The binder covers a patch on the ThiamineS protein of Parvarchaeum, where strands rich in isoleucine and valine are bordered by charged residues and by a C-terminal tail bearing a phenylalanine. The starting design, a 94-residue minibinder, lays its second and third helices across this surface.

Target sequence: MEIKLNNINFGEKTVKIKNGSVKELLKKISLNDDSVILVGKQGKIYTKDEKIKNGEEIKVIEVFSGG

Starting binder sequence: SLSKKEKIEIYLMIYNKFVNLLEKMREEGADERDIKAIEEIIEVLEIAEDFEDMDINARKLFKLLRPKLRRWAKKYPKLKDMFDEIIKLIEEVQ

Modelled complex:
């Protein structure tokens, strides 16, 4: 499945993942779950236990992600 | 438990506190990454179109934000009271 990402640091990016888990998505973009807020359409907040559907557009807000 | 009206009032207070915090962070020359994160959080707080979706997503967001706000309070001691005010309101609405 494909997920469209928007982020102030890396811009727009489409990633391919297998199962739509938040964990898989974050591993693909090398970010920790404690350093992001994932925002979908209409302000939907995705927690680590939720699944993302194919073709969803997700805004990635990084908080304390810099090392 | 809080009524719908009481929750809306607290959510508006939280929103206004974030806007004031952002202004103060800019005045104090806070880290640009932190300023950008606060800006994006304010944008999320503006998106809600109806109360049911707003309440569900705000509660998720505030749960994620509470530890971040505590960490920001330590990073910016001059702004600690502003971060603590937001944390208090978040805990009140939870």
């Amino acid at each position: 499945m494909e997920i469209k990402l928007n982020n102030i640091n890396f811009g727009e990016k489409t990633v391919k993942i297998k199962n739509g888990s938040v964990k898989e998505l974050l591993k693909k973009i090398s970010l920790n779950d404690d350093s992001v807020i994932l925002v979908g359409k209409q302000g939907k907040i995705y927690t680590k236990d939720e699944k993302i559907k194919n073709g969803e557009e997700i805004k990635v807000i990084e908080v304390f992600s810099g090392g | 438990s809080l009524s719908k009206k009481e929750k809306i009032e607290i959510y508006l207070m939280i929103y206004n506190k974030f806007v004031n915090l952002l202004e103060k962070m800019r005045e104090e020359g806070a880290d640009e990454r932190d300023i950008k994160a606060i800006e994006e959080i304010i944008e999320v707080l503006e998106i809600a179109e109806d109360f049911e979706d707003m309440d569900i997503n705000a509660r998720k967001l505030f749960k994620l934000l509470r530890p971040k706000l505590r960490r920001w309070a330590k990073k910016y001691p001059k702004l600690k009271d502003m971060f603590d005010e937001i944390i208090k309101l978040i805990e009140e609405v939870q």

All structures and binding effects described here are computed, and none is measured. Each variant carries mutations in the binder and is compared with the parent sequence, the best design up to that point.

## Variant 1

In Glu40→Asp/Leu61→Thr, the original glutamate lies against target Ile61 and forms a salt bridge with target Lys59, while the leucine touches target Ile37 and Ile45. Predicted binding is greatly reduced. No reliable binding arrangement emerges, perhaps because both replacements have less reach and threonine is more polar than leucine.

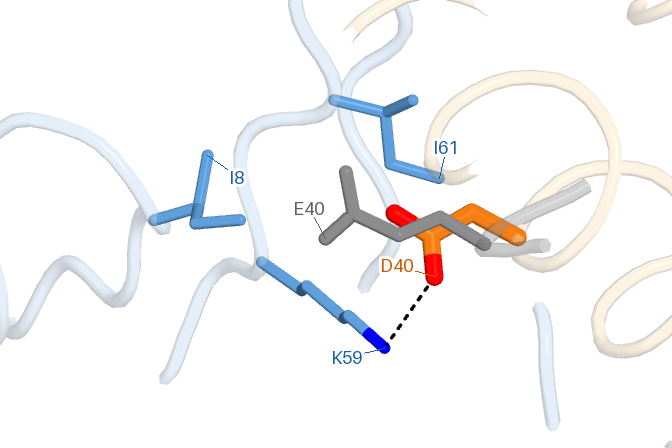
Glu40→Asp near target Ile8, Lys59 and Ile61, with the old side chain gray, the new one orange and target residues blue. Each close-up shows one of several predicted models, with close polar atoms joined by dashes; only those that persist from model to model count as bonds in the text.

## Variant 2

Lys68→Asn/Trp72→Leu replaces two helix 3 residues that rest on target Val63 and Phe64; the lysine also hydrogen-bonds to the backbone of target Asp34. The variant comes out far behind in the prediction. Its placement on the target is uncertain, and the smaller side chains may cover the hydrophobic tail poorly.

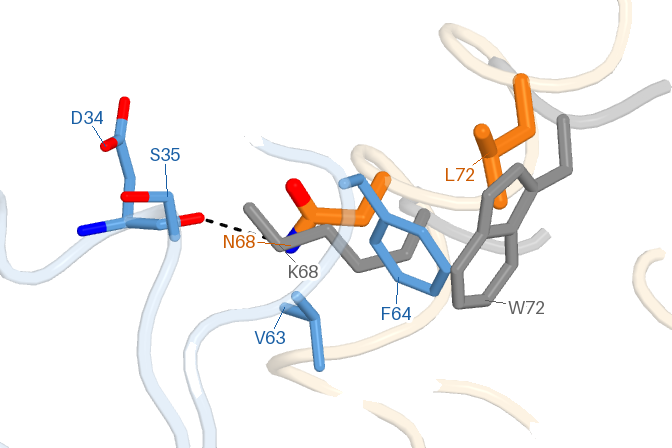
Lys68→Asn/Trp72→Leu with target Asp34, Ser35, Val63 and Phe64.

## Variant 3

Ala48→Ile/Lys74→Arg alters positions in helices 2 and 3 that have no steady target contact. The pair is predicted to boost binding and becomes the parent sequence. Ile48 reaches target Gly43, while Arg74 makes no lasting contact. Added packing against the glycine is a plausible cause, though neither mutation is tested alone.

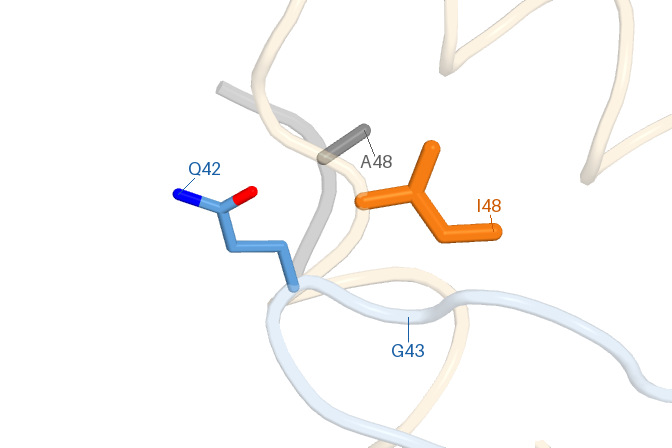
Ala48→Ile beside target Gln42 and Gly43.

## Variant 4

Trp72→Tyr exchanges the aromatic ring that sits on target Val63 and Phe64. Predicted binding is reduced. Tyrosine touches both residues, and binder Lys75 gains contact with target Phe64 as binder Lys68 loses it. The larger tryptophan ring probably covers this site better.

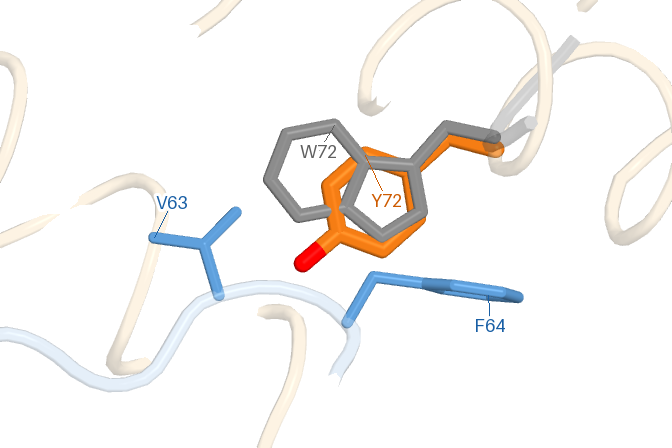
Trp72→Tyr against target Val63 and Phe64.

## Variant 5

Glu40→Leu replaces the helix 2 residue that meets target Lys59 and Ile61. This variant is predicted to bind much more weakly. Leucine retains only target Ile61, binder Asn57 rearranges its contacts, and binder Leu61 leaves target Ile45. A branched, nonpolar side chain seems a poor neighbor for the target's lysine.

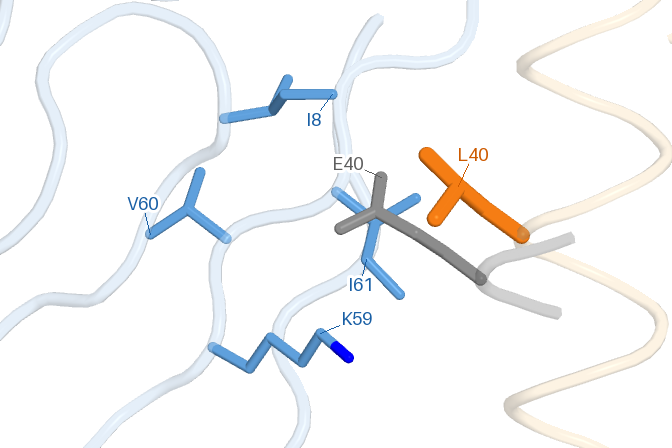
Glu40→Leu among target Ile8, Lys59, Val60 and Ile61.

## Variant 6

Glu40→Gln/Phe51→Ala changes the same salt-bridging glutamate and a loop phenylalanine with no steady target contact. The variant comes out ahead in the prediction, and both mutations are carried forward. Gln40 still lies against target Lys59 and Ile61, without the salt bridge, and Ala51 meets target Gln42. Length and polarity may matter more than charge at position 40, although the gain could come from either mutation.

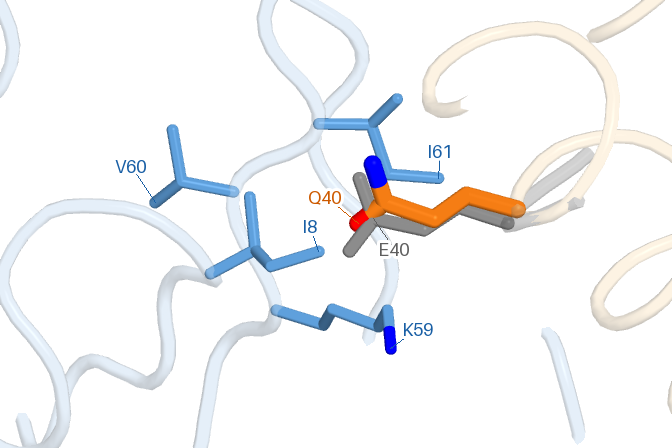
Glu40→Gln among target Ile8, Lys59, Val60 and Ile61.

## Variant 7

In Glu49→Ala/Lys68→Ile, the glutamate has no steady target contact, whereas the lysine touches target Asp34, Val63 and Phe64. Predicted binding is essentially unchanged, so the parent sequence stays. Ile68 contacts target Ile37, Val63 and Phe64, and binder Arg71 takes over hydrogen bonding to the target Asp34 backbone, which may compensate for the missing lysine.

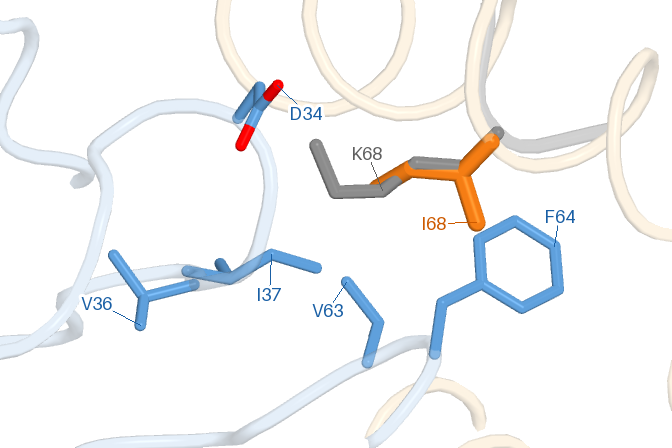
Lys68→Ile with target Asp34, Ile37, Val63 and Phe64.

## Variant 8

Val44→Ala trims a helix 2 side chain resting on target Val39. The mutation is predicted to diminish binding. Alanine keeps that contact and others appear at target Ile8 and Ile37, but binder Lys68 and Trp72 both lose target Phe64. Valine may therefore help seat the whole binder.

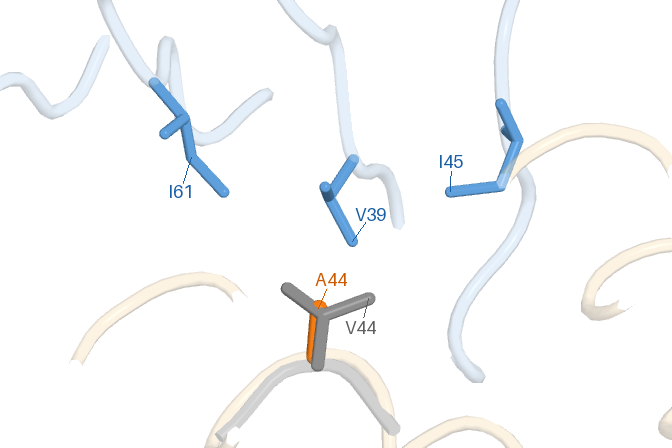
Val44→Ala near target Val39, Ile45 and Ile61.

## Variant 9

Ala51→Gln/Trp72→Tyr changes the loop residue touching target Gln42 and the ring on target Val63 and Phe64. The pair comes out behind in the prediction. Both new residues keep those contacts, and Tyr72 adds a hydrogen bond to the target Phe64 backbone, but binder Lys68 loses that phenylalanine. The tyrosine could suffice to explain the decline, as in variant 4.

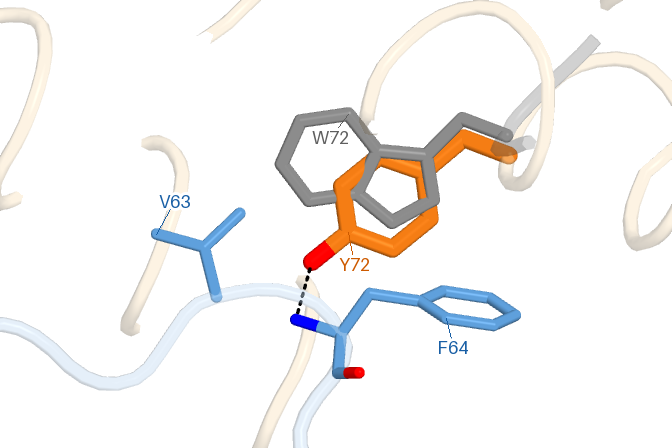
Trp72→Tyr beside target Val63 and Phe64.

## Variant 10

In Ala51→Asp/Lys60→Glu, the alanine touches target Gln42, and the lysine lies on target Ile45 and Thr47 while pairing with target Glu50. Predicted binding is sharply reduced. Asp51 only grazes its partner, Glu60 keeps just target Ile45, and binder Asn57 loses its hydrogen bond to that residue's backbone. Replacing a salt bridge with like charges probably contributes.

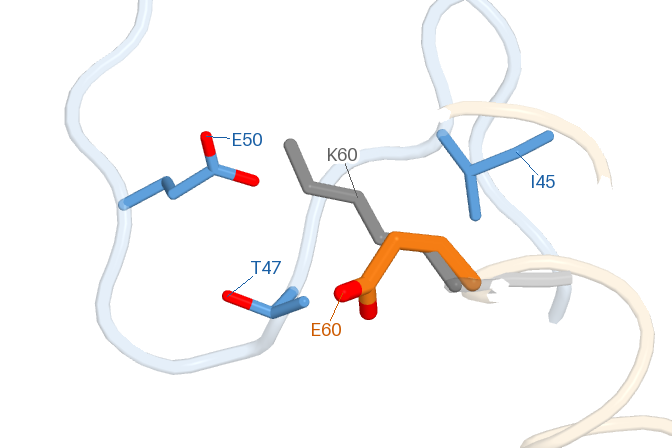
Lys60→Glu with target Ile45, Thr47 and Glu50.

## Variant 11

Leu65→His/Trp72→Tyr replaces a helix 3 leucine that brushes target Ile37, along with the tryptophan on target Val63 and Phe64. Much weaker binding is predicted, and no dependable complex is obtained. The drop exceeds that for tyrosine alone, suggesting that polar histidine is poorly suited to this hydrophobic spot.

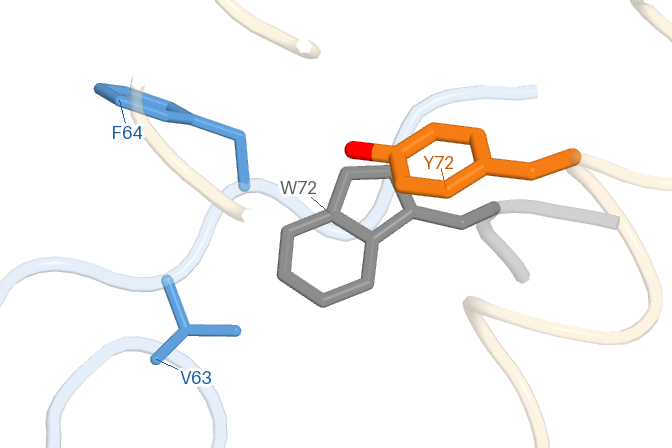
Trp72→Tyr next to target Val63 and Phe64.

## Variant 12

Met54→Arg changes a helix 3 residue with no steady target contact. The variant is predicted to bind more tightly and becomes the parent sequence. Arginine makes no lasting contact either, so the contacts do not explain the gain.

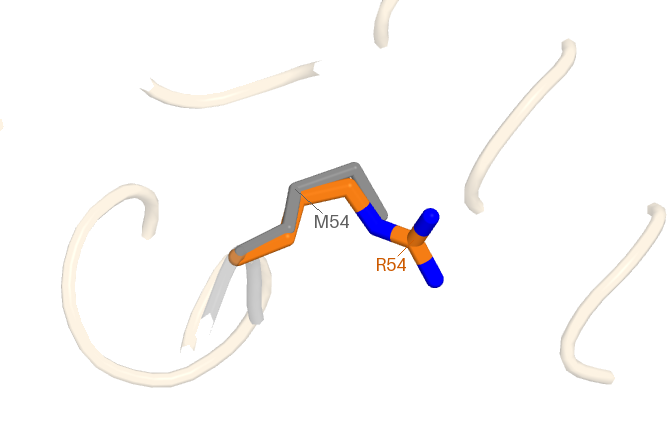
Met54→Arg, with no target residue close enough to be drawn.

## Variant 13

Arg26→Lys/Trp72→Tyr pairs a helix 1 position lacking steady target contact with the ring on target Val63 and Phe64. Predicted binding is reduced. Lys26 remains uninvolved, Tyr72 hydrogen-bonds to the target Phe64 backbone, and binder Arg71 loses a hydrogen bond to the target Gly67 backbone. The added bond apparently cannot make up for the smaller ring.

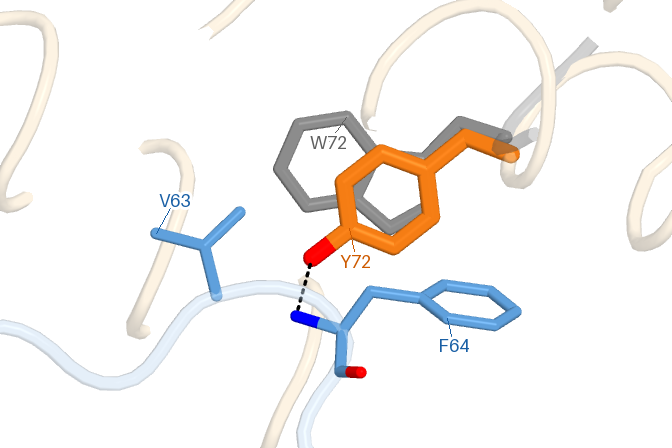
Trp72→Tyr at target Val63 and Phe64.

## Variant 14

In Lys24→Ala/Ile47→Val, the helix 1 lysine has no steady target contact and the helix 2 isoleucine touches target Gln42. The variant comes out about level in the prediction and is not retained. Val47 preserves the contact, and binder Ile41 gains one with target Ile37, so a slightly smaller nonpolar residue seems adequate at position 47.

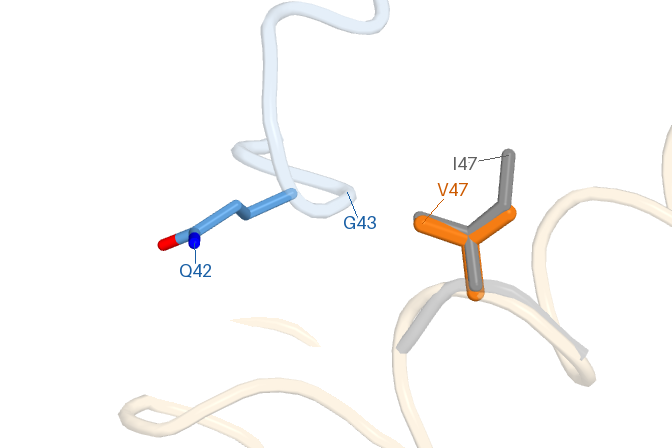
Ile47→Val beside target Gln42 and Gly43.

## Variant 15

Gln40→Ala/Leu61→Val shortens the glutamine on target Lys59 and Ile61 and the leucine on target Ile37 and Ile45. The pair is predicted to diminish binding greatly. The binder shifts: Ala40 moves to target Val63, Val61 keeps only target Ile45, and contacts with target Ile8, Val39 and Gln42 are lost. One or both longer side chains probably hold the helices in register.

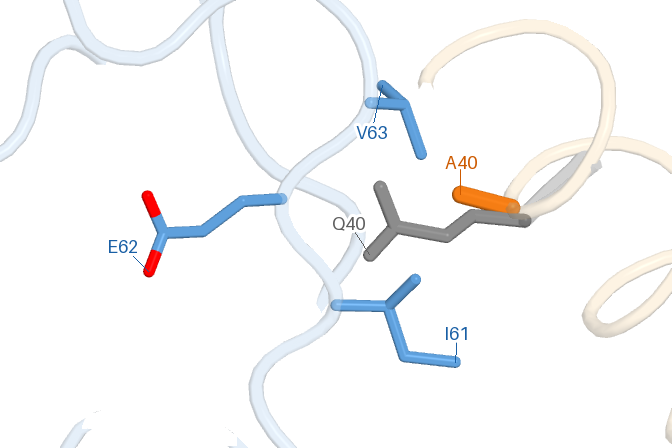
Gln40→Ala with target Ile61, Glu62 and Val63, the old binder laid onto the new pose.

## Variant 16

Val44→Ala, now in a parent sequence containing Arg54, again trims the residue on target Val39. It comes out far behind in the prediction. Alanine scarcely reaches its partner, binder Lys68 and Trp72 lose target Phe64, and binder Arg71 loses its bond to target Gly67. This supports the inference that packing here steadies distant contacts.

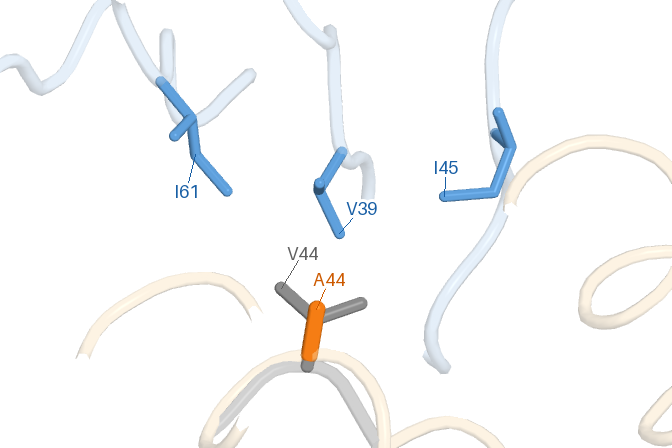
Val44→Ala with target Val39, Ile45 and Ile61.

## Variant 17

Ile41→Met/Ile47→Thr replaces two helix 2 isoleucines, the first grazing target Ile37 and the second touching target Gln42. Predicted binding is strongly reduced. Met41 reaches target Ile37 and Ile61, and Thr47 keeps its contact, but binder Arg71 loses its bond to target Gly67. Crowding by methionine or the polarity of threonine could be responsible; the contacts do not settle which.

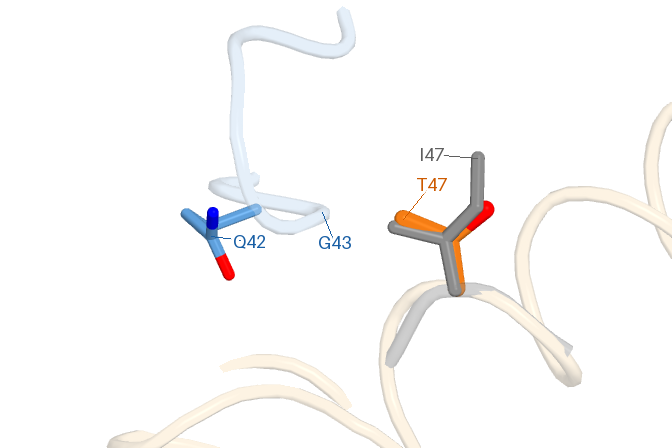
Ile47→Thr beside target Gln42 and Gly43.

## Variant 18

In Arg71→Phe/Trp72→Val, both original residues rest on target Phe64; the arginine also bonds to the target Gly67 backbone, and the tryptophan touches target Val63. The variant is predicted to bind far more weakly. Phe71 only skims the tail and Val72 keeps just target Phe64. Losing both a hydrogen-bond donor and a broad ring likely loosens the hold on the tail.

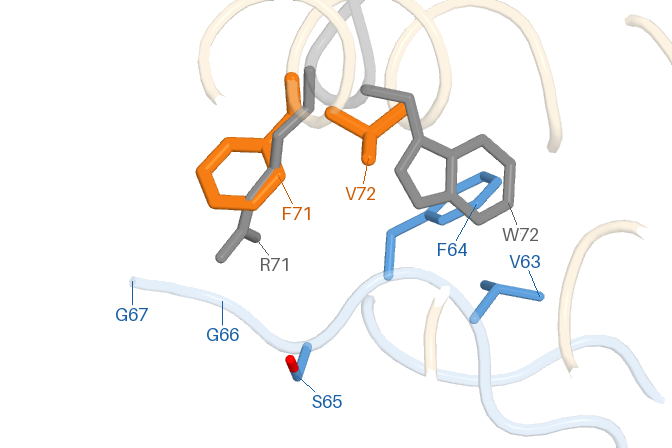
Arg71→Phe/Trp72→Val along the target tail from Val63 to Gly67.

## Final design and target preferences

Variant 12 is the best overall, carrying Glu40→Gln/Ala48→Ile/Phe51→Ala/Met54→Arg/Lys74→Arg. It comes out far ahead of the starting design in the prediction, and its interface is modelled with confidence.

Final binder sequence: SLSKKEKIEIYLMIYNKFVNLLEKMREEGADERDIKAIEQIIEVLEIIEDAEDRDINARKLFKLLRPKLRRWARKYPKLKDMFDEIIKLIEEVQ

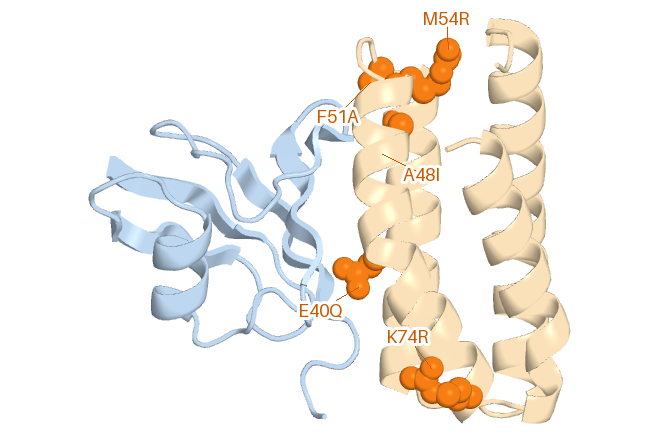
The whole final complex, with the target pale blue, the binder pale orange and side chains that differ from the start as orange spheres.

On the target's strands, the predictions favor nonpolar packing: binder Val44 on target Val39, binder Leu61 on target Ile37 and Ile45, and binder Ile48 on target Gly43 and Ile45. At the edges they favor a long polar residue at binder position 40 beside target Lys59, and a positive charge at position 60 facing target Glu50. On the target's tail, tryptophan is preferred at binder position 72 over Val63 and Phe64, with binder Arg71 bonding to the backbone. Binder position 47 appears to accept isoleucine or valine, and position 68 lysine or isoleucine. Binder Ala51 accompanies one predicted gain, and Arg54 gives another for unexplained reasons.

The clearest binder mutations to avoid, each tested alone, are leucine at 40, alanine at 44 and tyrosine at 72. Paired mutations also argue, less directly, against short side chains at 40 and 61, a negative charge at 60, and polar residues at 47, 61 and 65.